Scientist: An isoleucine on a helix lies at the heart of this site, with the nanobody's side chains gathered around it. The target is a putative pterin-4-alpha-carbinolamine dehydratase from Flavobacteriales.

Its sequence is: MRKKLDDSQIIESLSRLTLDWVLEDGFLKKSFKFKNFDNAIKFIKKVSVKCEEINHHPKWTNIYNTIDIELNTHDINGISELDFKLSEYMNITYNEVESD

The starting nanobody is: QLQLVESGGGLVQAGGSLRLSCTASGFGNILGWFRQGPGKEREFVASIFKAVGETYYADSVKGRFTISRDNAKNTLYLQMNSLKSEDTAVYYCATSKRLITRVRELETFDYWGKGTRVTVSS

Backbone model:
Amino acid sequence: MRKKLDDSQIIESLSRLTLDWVLEDGFLKKSFKFKNFDNAIKFIKKVSVKCEEINHHPKWTNIYNTIDIELNTHDINGISELDFKLSEYMNITYNEVESD
Amino acid sequence: QLQLVESGGGLVQAGGSLRLSCTASGFGNILGWFRQGPGKEREFVASIFKAVGETYYADSVKGRFTISRDNAKNTLYLQMNSLKSEDTAVYYCATSKRLITRVRELETFDYWGKGTRVTVSS
């Protein structure tokens, strides 16, 4: 799971995500906008459980109803399958939180 | 600063061919060509992923235009065949440092050349 992905693998994995992410400056990035602050906090709480489960944690910034996410796998200086596993979990969680 | 310089534009008769080049100090992950005809908005022509070489084309140019790149020379090309008067435009080279699947959108591209003029006469 800590294997560094090449560009072809990254492009394929990006195309499979249910919401769009970008690779920029070595980070898998997305900005999530919520209807309110409560939903942003719900998202963080749910995702944090997954982060602990897989021992993989994002760089993230929350300002009111917006959460900016940056993912990489630091010890390989690159992107791994764990980054994509967490990004898709975030997509699913966002859709759950925003549909309530 | 990333700088892009287009060349190879000019006057050509309908049905003819022309090859555009774009040299750069360094390209990002996605390279593209856009064009702007008289009185029109800038529109997508073609794009290519730098590393893997996968290509994308606007419907209006498919089968006539070919995008390619030479990574060793930091050069992007656009081979334009079977030219039509509708292809008359200023052609712009562009690149994005981001890797993203929206490879046809203006907003994806961060750096732009000044353009080279192509005029197709009948």

How do they meet?

Colleague: Every structure and binding outcome we discuss is a computed prediction, with no measurement behind it. Numbering runs sequentially along each chain, without an antibody scheme. Your isoleucine is target Ile11, touched by binder Phe49, Val52 and Leu99. The site takes in the target's helix from Asp7 to Ser15, a loop at Asp20 and a strand from Val22 to Glu24.

Scientist: The first round changes the binder by Phe49Val+Arg102Tyr. What happens?

Colleague: Phe49 rests against target Ile11, and Arg102 forms a salt bridge with target Asp20. The variant is predicted to bind worse, so the start remains our baseline. No reliable bound arrangement emerges. Shrinking a hydrophobic side chain and removing a positive charge could each hurt, but their effects can't be separated.

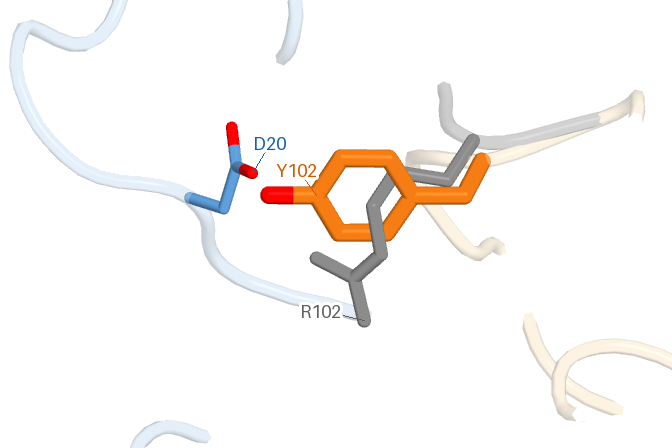
Arg102Tyr near target Asp20, with the variant laid onto the earlier design's pose, the old side chain gray, the new one orange and the target blue. These views use one predicted model apiece and draw its polar contacts as dashes; the description keeps to bonds found in a majority of the models.

Scientist: What about Leu99Trp+Arg102Asn?

Colleague: Leu99 nestles among target Ile10, Ile11 and Leu23, and its backbone hydrogen-bonds to that of Leu23. Arg102 pairs with target Asp20. Computed binding goes down, and the binder's placement is too uncertain to read contacts. Tryptophan may crowd the space between helix and strand, though the lost charge could also be responsible.

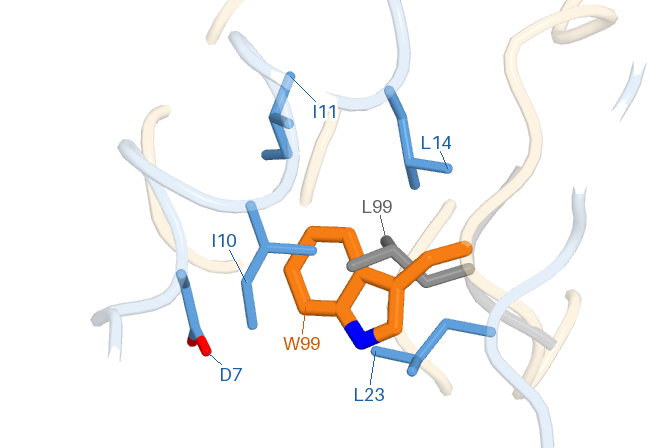
Leu99Trp with target Asp7, Ile10, Ile11, Leu14 and Leu23.

Scientist: And Phe49Tyr by itself?

Colleague: The phenylalanine ring covers target Ile11. Predicted affinity rises, and this becomes the baseline. Tyr49 keeps that contact, while binder Val52 now also reaches target Asp7. The added hydroxyl shows no hydrogen bond to the target, so the contacts don't fully explain the gain.

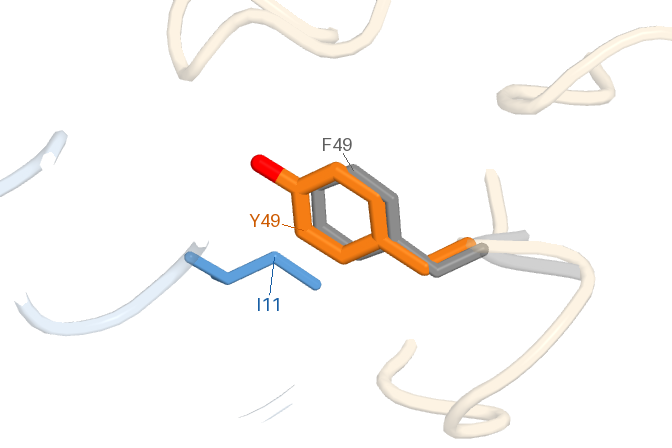
Phe49Tyr beside target Ile11.

Scientist: How does Ala51Ser+Ile100Thr fare on top of that?

Colleague: Ala51 sits against target Asp7, and Ile100 against target Val22. Predicted binding is much stronger, and both swaps join the baseline. Ser51 stays against Asp7 and adds a hydrogen bond to it, while Thr100 still meets Val22. A small hydroxyl suits an aspartate neighbour, making that bond a plausible cause, but neither swap can take the credit alone.

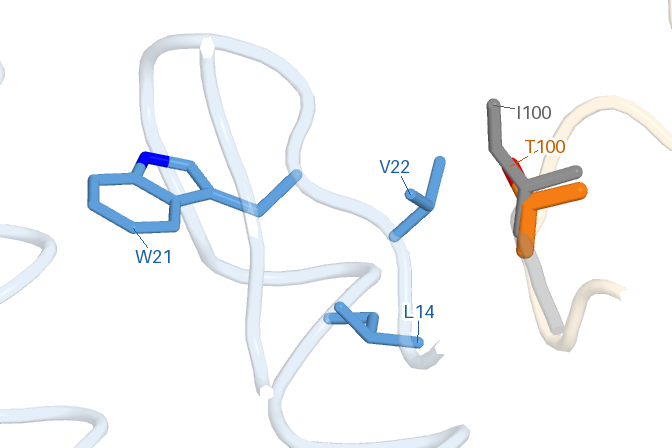
Ile100Thr with target Leu14, Trp21 and Val22.

Scientist: What does Tyr49His+Leu99Val do?

Colleague: Both old residues touch target Ile11, and Leu99 also reaches target Ile10 and Leu23. The predicted effect is strongly negative, with no dependable picture of the complex. Histidine is smaller and more polar than tyrosine, and valine is shorter than leucine, so together they may cover this hydrophobic patch poorly.

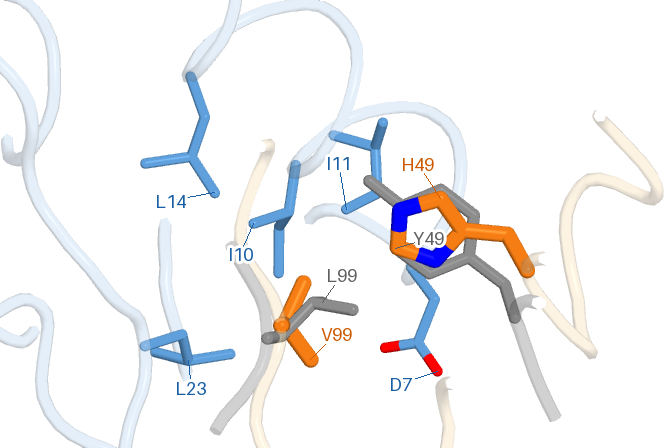
Tyr49His+Leu99Val with target Asp7, Ile10, Ile11, Leu14 and Leu23.

Scientist: Then Thr100Trp+Thr101Leu?

Colleague: Thr100 lies on target Val22, and Thr101 on Leu14 and Ser15 of the target's helix. Predicted affinity falls. The new residues keep those partners, but binder Leu99 loses target Ile10 and picks up Asp7. The larger pair may nudge that leucine out of its hydrophobic seat.

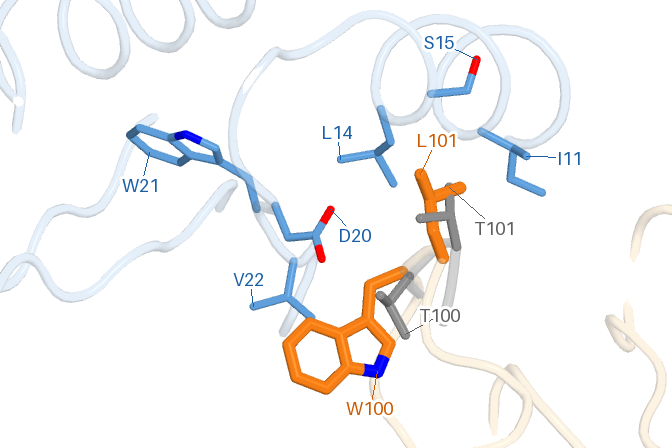
Thr100Trp+Thr101Leu with target Ile11, Leu14, Ser15, Asp20, Trp21 and Val22.

Scientist: What comes of Gly53Pro?

Colleague: Gly53 has no consistent contact with the target. Computed binding is about the same, so the baseline keeps glycine. Proline finds no steady partner either, and the loop appears to tolerate its stiffer backbone here.

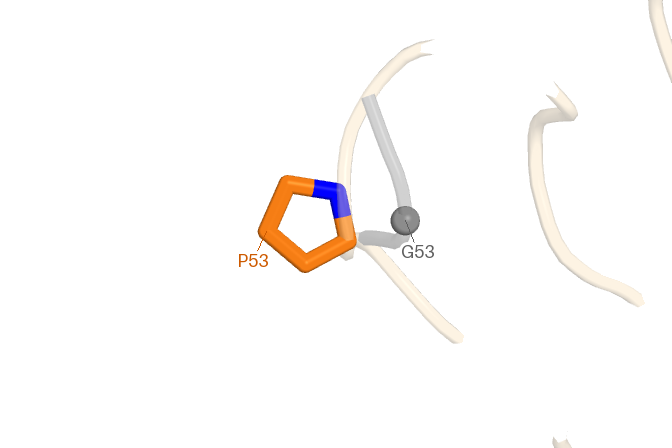
Gly53Pro, with no target residue close enough to draw.

Scientist: And a round with just Thr100His?

Colleague: The threonine's partner is target Val22. This variant is predicted to bind far worse. His100 still touches Val22, but binder Leu99 again loses target Ile10. Both ring-bearing replacements at position 100 come with that loss, suggesting they disturb the neighbouring leucine. Size alone doesn't explain the ranking, since the pair containing the larger tryptophan costs less.

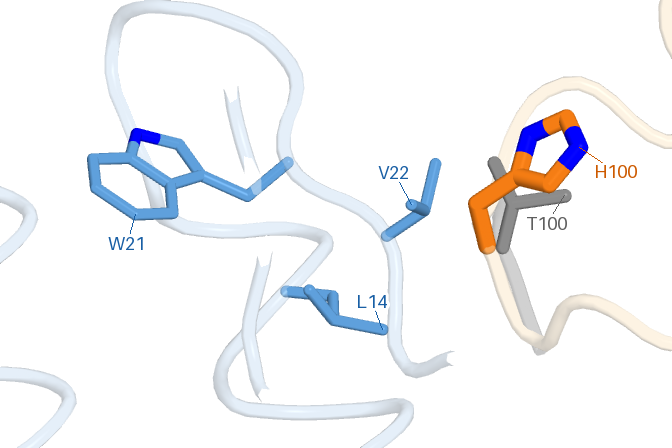
Thr100His with target Leu14, Trp21 and Val22.

Scientist: How about Tyr49Met?

Colleague: Tyr49 lays its ring against target Ile11. Computed binding goes down sharply. Yet methionine still touches Ile11, binder Arg98 gains a salt bridge with target Glu24, and binder Leu99 reaches target Asp7. Those contacts don't account for the drop. Perhaps a flexible chain substitutes poorly for a broad, rigid ring.

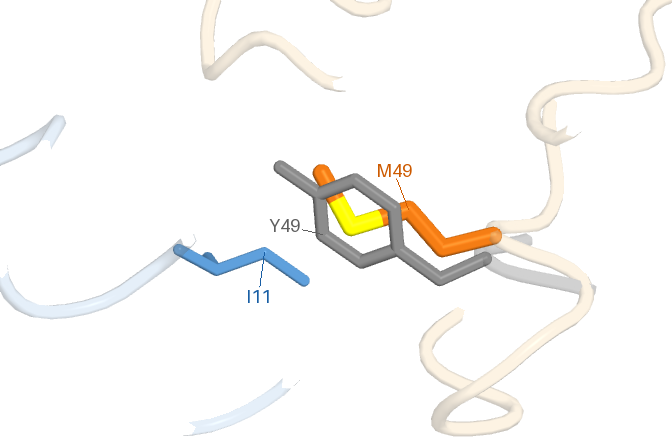
Tyr49Met beside target Ile11.

Scientist: What is predicted for Lys50Arg?

Colleague: Lys50 makes no lasting target contact, although both its neighbours do. Predicted affinity is essentially unchanged, and lysine stays. Arginine keeps the charge and likewise has no regular partner, which probably explains the indifference.

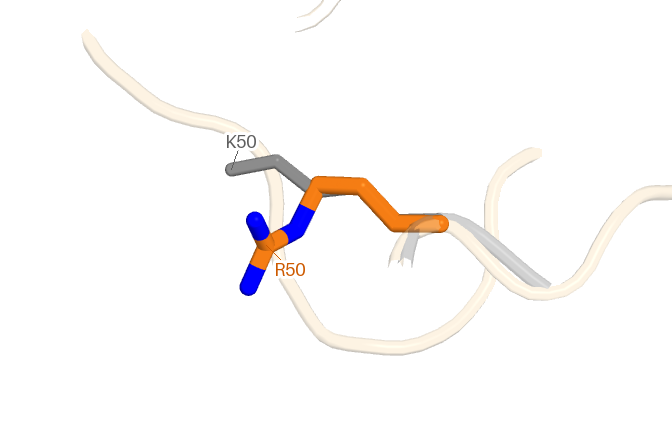
Lys50Arg, with no target residue near enough to show.

Scientist: And for Tyr49Ile?

Colleague: Again the swap replaces the ring on target Ile11. Predicted binding is weaker. Ile49 maintains that contact, but binder Val52 loses its own with Ile11, and binder Leu99 gains one with target Asp7. Taken with methionine, this suggests that being hydrophobic isn't enough at position 49 and that aromatic shape matters.

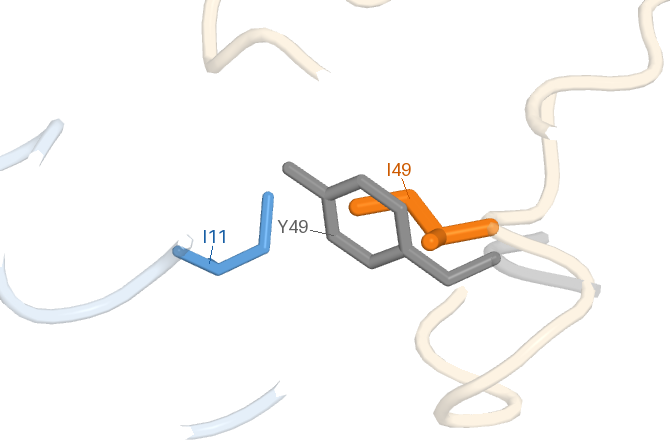
Tyr49Ile beside target Ile11.

Scientist: Where does Val52Leu land?

Colleague: In the baseline, Val52 touches Asp7, Ser8 and Ile11 on the target's helix. The predicted effect is negative. Leucine keeps Ser8 and Ile11 but loses Asp7, and binder Ser51 also parts from Asp7, hydrogen bond included. The longer side chain may prop the loop away from that end of the helix.

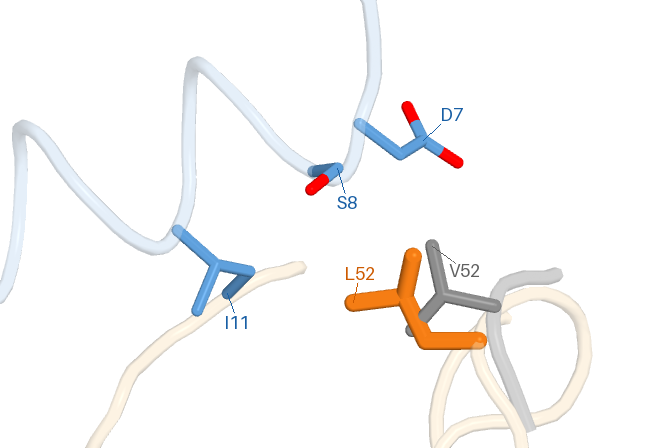
Val52Leu with target Asp7, Ser8 and Ile11.

Scientist: What happens with Lys97Arg?

Colleague: Lys97 only grazes target Leu23. Computed binding holds about level, so the baseline stands. Arginine does form a salt bridge with target Asp25. Charge pairs at a protein surface often yield little, because both partners give up favourable contact with water, and that may apply here.

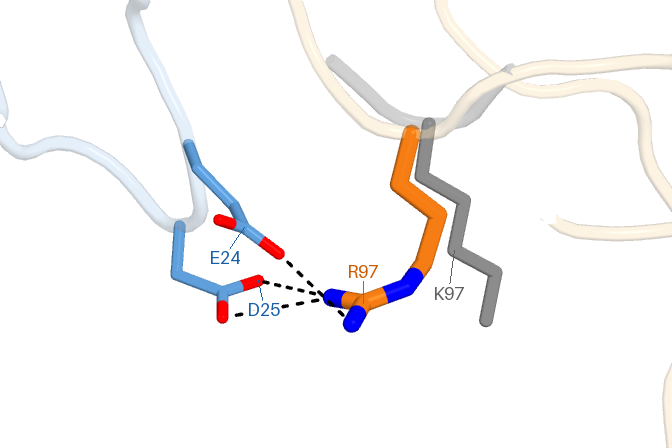
Lys97Arg with target Glu24 and Asp25.

Scientist: And with Arg102Lys?

Colleague: In the current baseline, Arg102 makes only faint contact with target Asp20. The predicted effect is roughly neutral, and arginine stays. Lysine settles against Asp20 and forms a salt bridge, so either positive side chain seems acceptable beside this acidic residue.

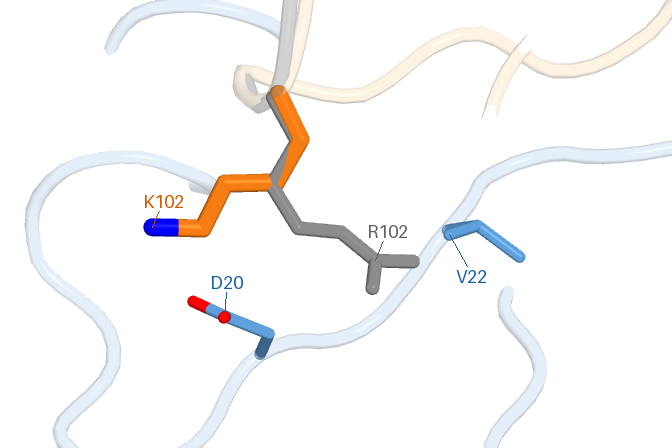
Arg102Lys with target Asp20 and Val22.

Scientist: How does Arg98His compare?

Colleague: Arg98 lies along the target's strand, against Val22 and Glu24. Predicted affinity falls steeply. Histidine touches Glu24 and hydrogen-bonds to it, but no longer reaches Val22. It is shorter and mostly uncharged, so the new bond probably can't replace arginine's reach and its positive charge near the glutamate.

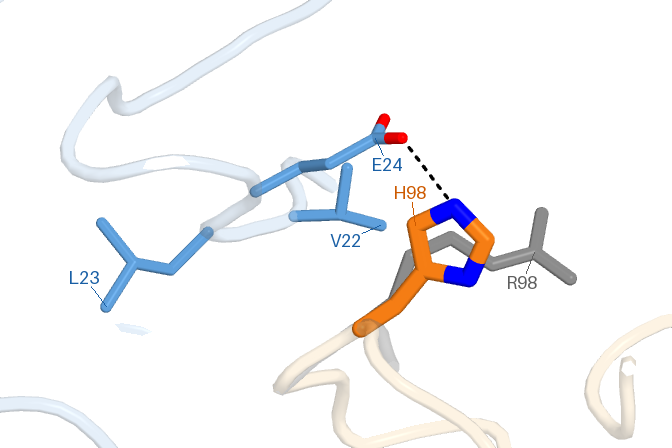
Arg98His with target Val22, Leu23 and Glu24.

Scientist: What about Asn29Tyr?

Colleague: Asn29, in the nanobody's first binding loop, has no stable contact with the target. The variant is predicted to bind better and becomes the baseline. Tyrosine just brushes target Asp7 and Leu23. Its ring may extend the edge of the interface, although such light contact makes that explanation tentative.

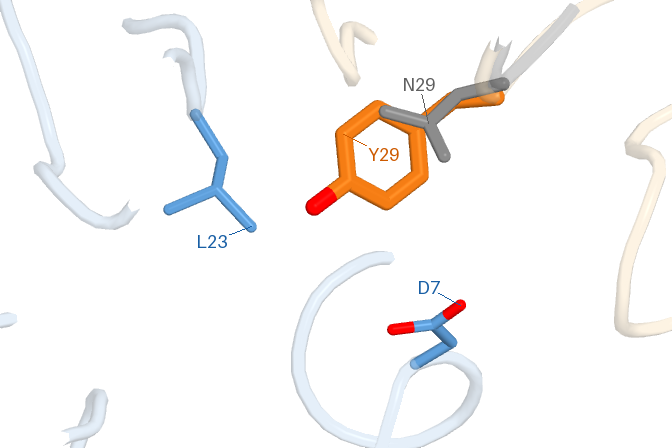
Asn29Tyr with target Asp7 and Leu23.

Scientist: And Ser51Pro?

Colleague: Ser51 touches target Asp7 and hydrogen-bonds to it. Predicted binding is much weaker, so serine stays. Proline remains against Asp7, but the bond is gone. It has neither a hydroxyl nor a backbone NH to donate one, and its ring may also distort the loop.

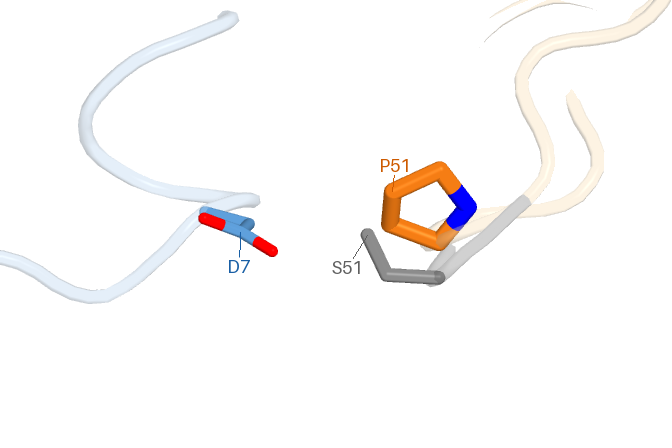
Ser51Pro beside target Asp7.

Scientist: Which design ranks highest overall?

Colleague: The one carrying Asn29Tyr+Phe49Tyr+Ala51Ser+Ile100Thr. It is predicted to bind far better than the start, and its interface is modelled with confidence.

Its sequence is: QLQLVESGGGLVQAGGSLRLSCTASGFGYILGWFRQGPGKEREFVASIYKSVGETYYADSVKGRFTISRDNAKNTLYLQMNSLKSEDTAVYYCATSKRLTTRVRELETFDYWGKGTRVTVSS

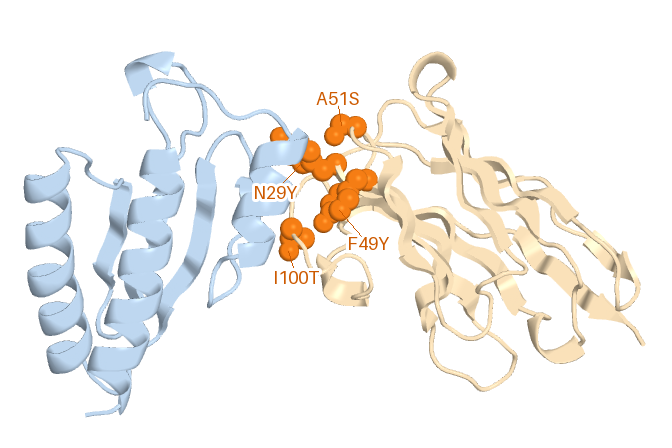
The whole final complex, with the target pale blue, the binder pale orange and the side chains that differ from the start as orange spheres.

Scientist: So what does this target want from a binder?

Colleague: The predictions favor a closely fitted hydrophobic centre around target Ile11. That means an aromatic ring at binder position 49, preferably tyrosine, and a compact valine at 52. Binder Leu99 spans helix and strand and bonds to the backbone of target Leu23. It looks worth keeping, although its replacements appear only in paired swaps.

Around that centre, they favor a small hydrogen-bond donor at binder position 51 for target Asp7, together with threonine at 100 against target Val22. Binder Thr101 covers target Leu14 and Ser15. A long, positive arginine at 98 suits target Val22 and Glu24, either arginine or lysine at 102 suits target Asp20, and tyrosine at 29 helps at the rim.

They disfavor methionine or isoleucine at binder position 49, proline at 51, leucine at 52, and histidine at 98 or 100, along with enlarging 100 and 101 together. An added salt bridge or hydrogen bond doesn't guarantee stronger predicted binding, so weigh each swap by what its neighbours lose as well as by what it gains.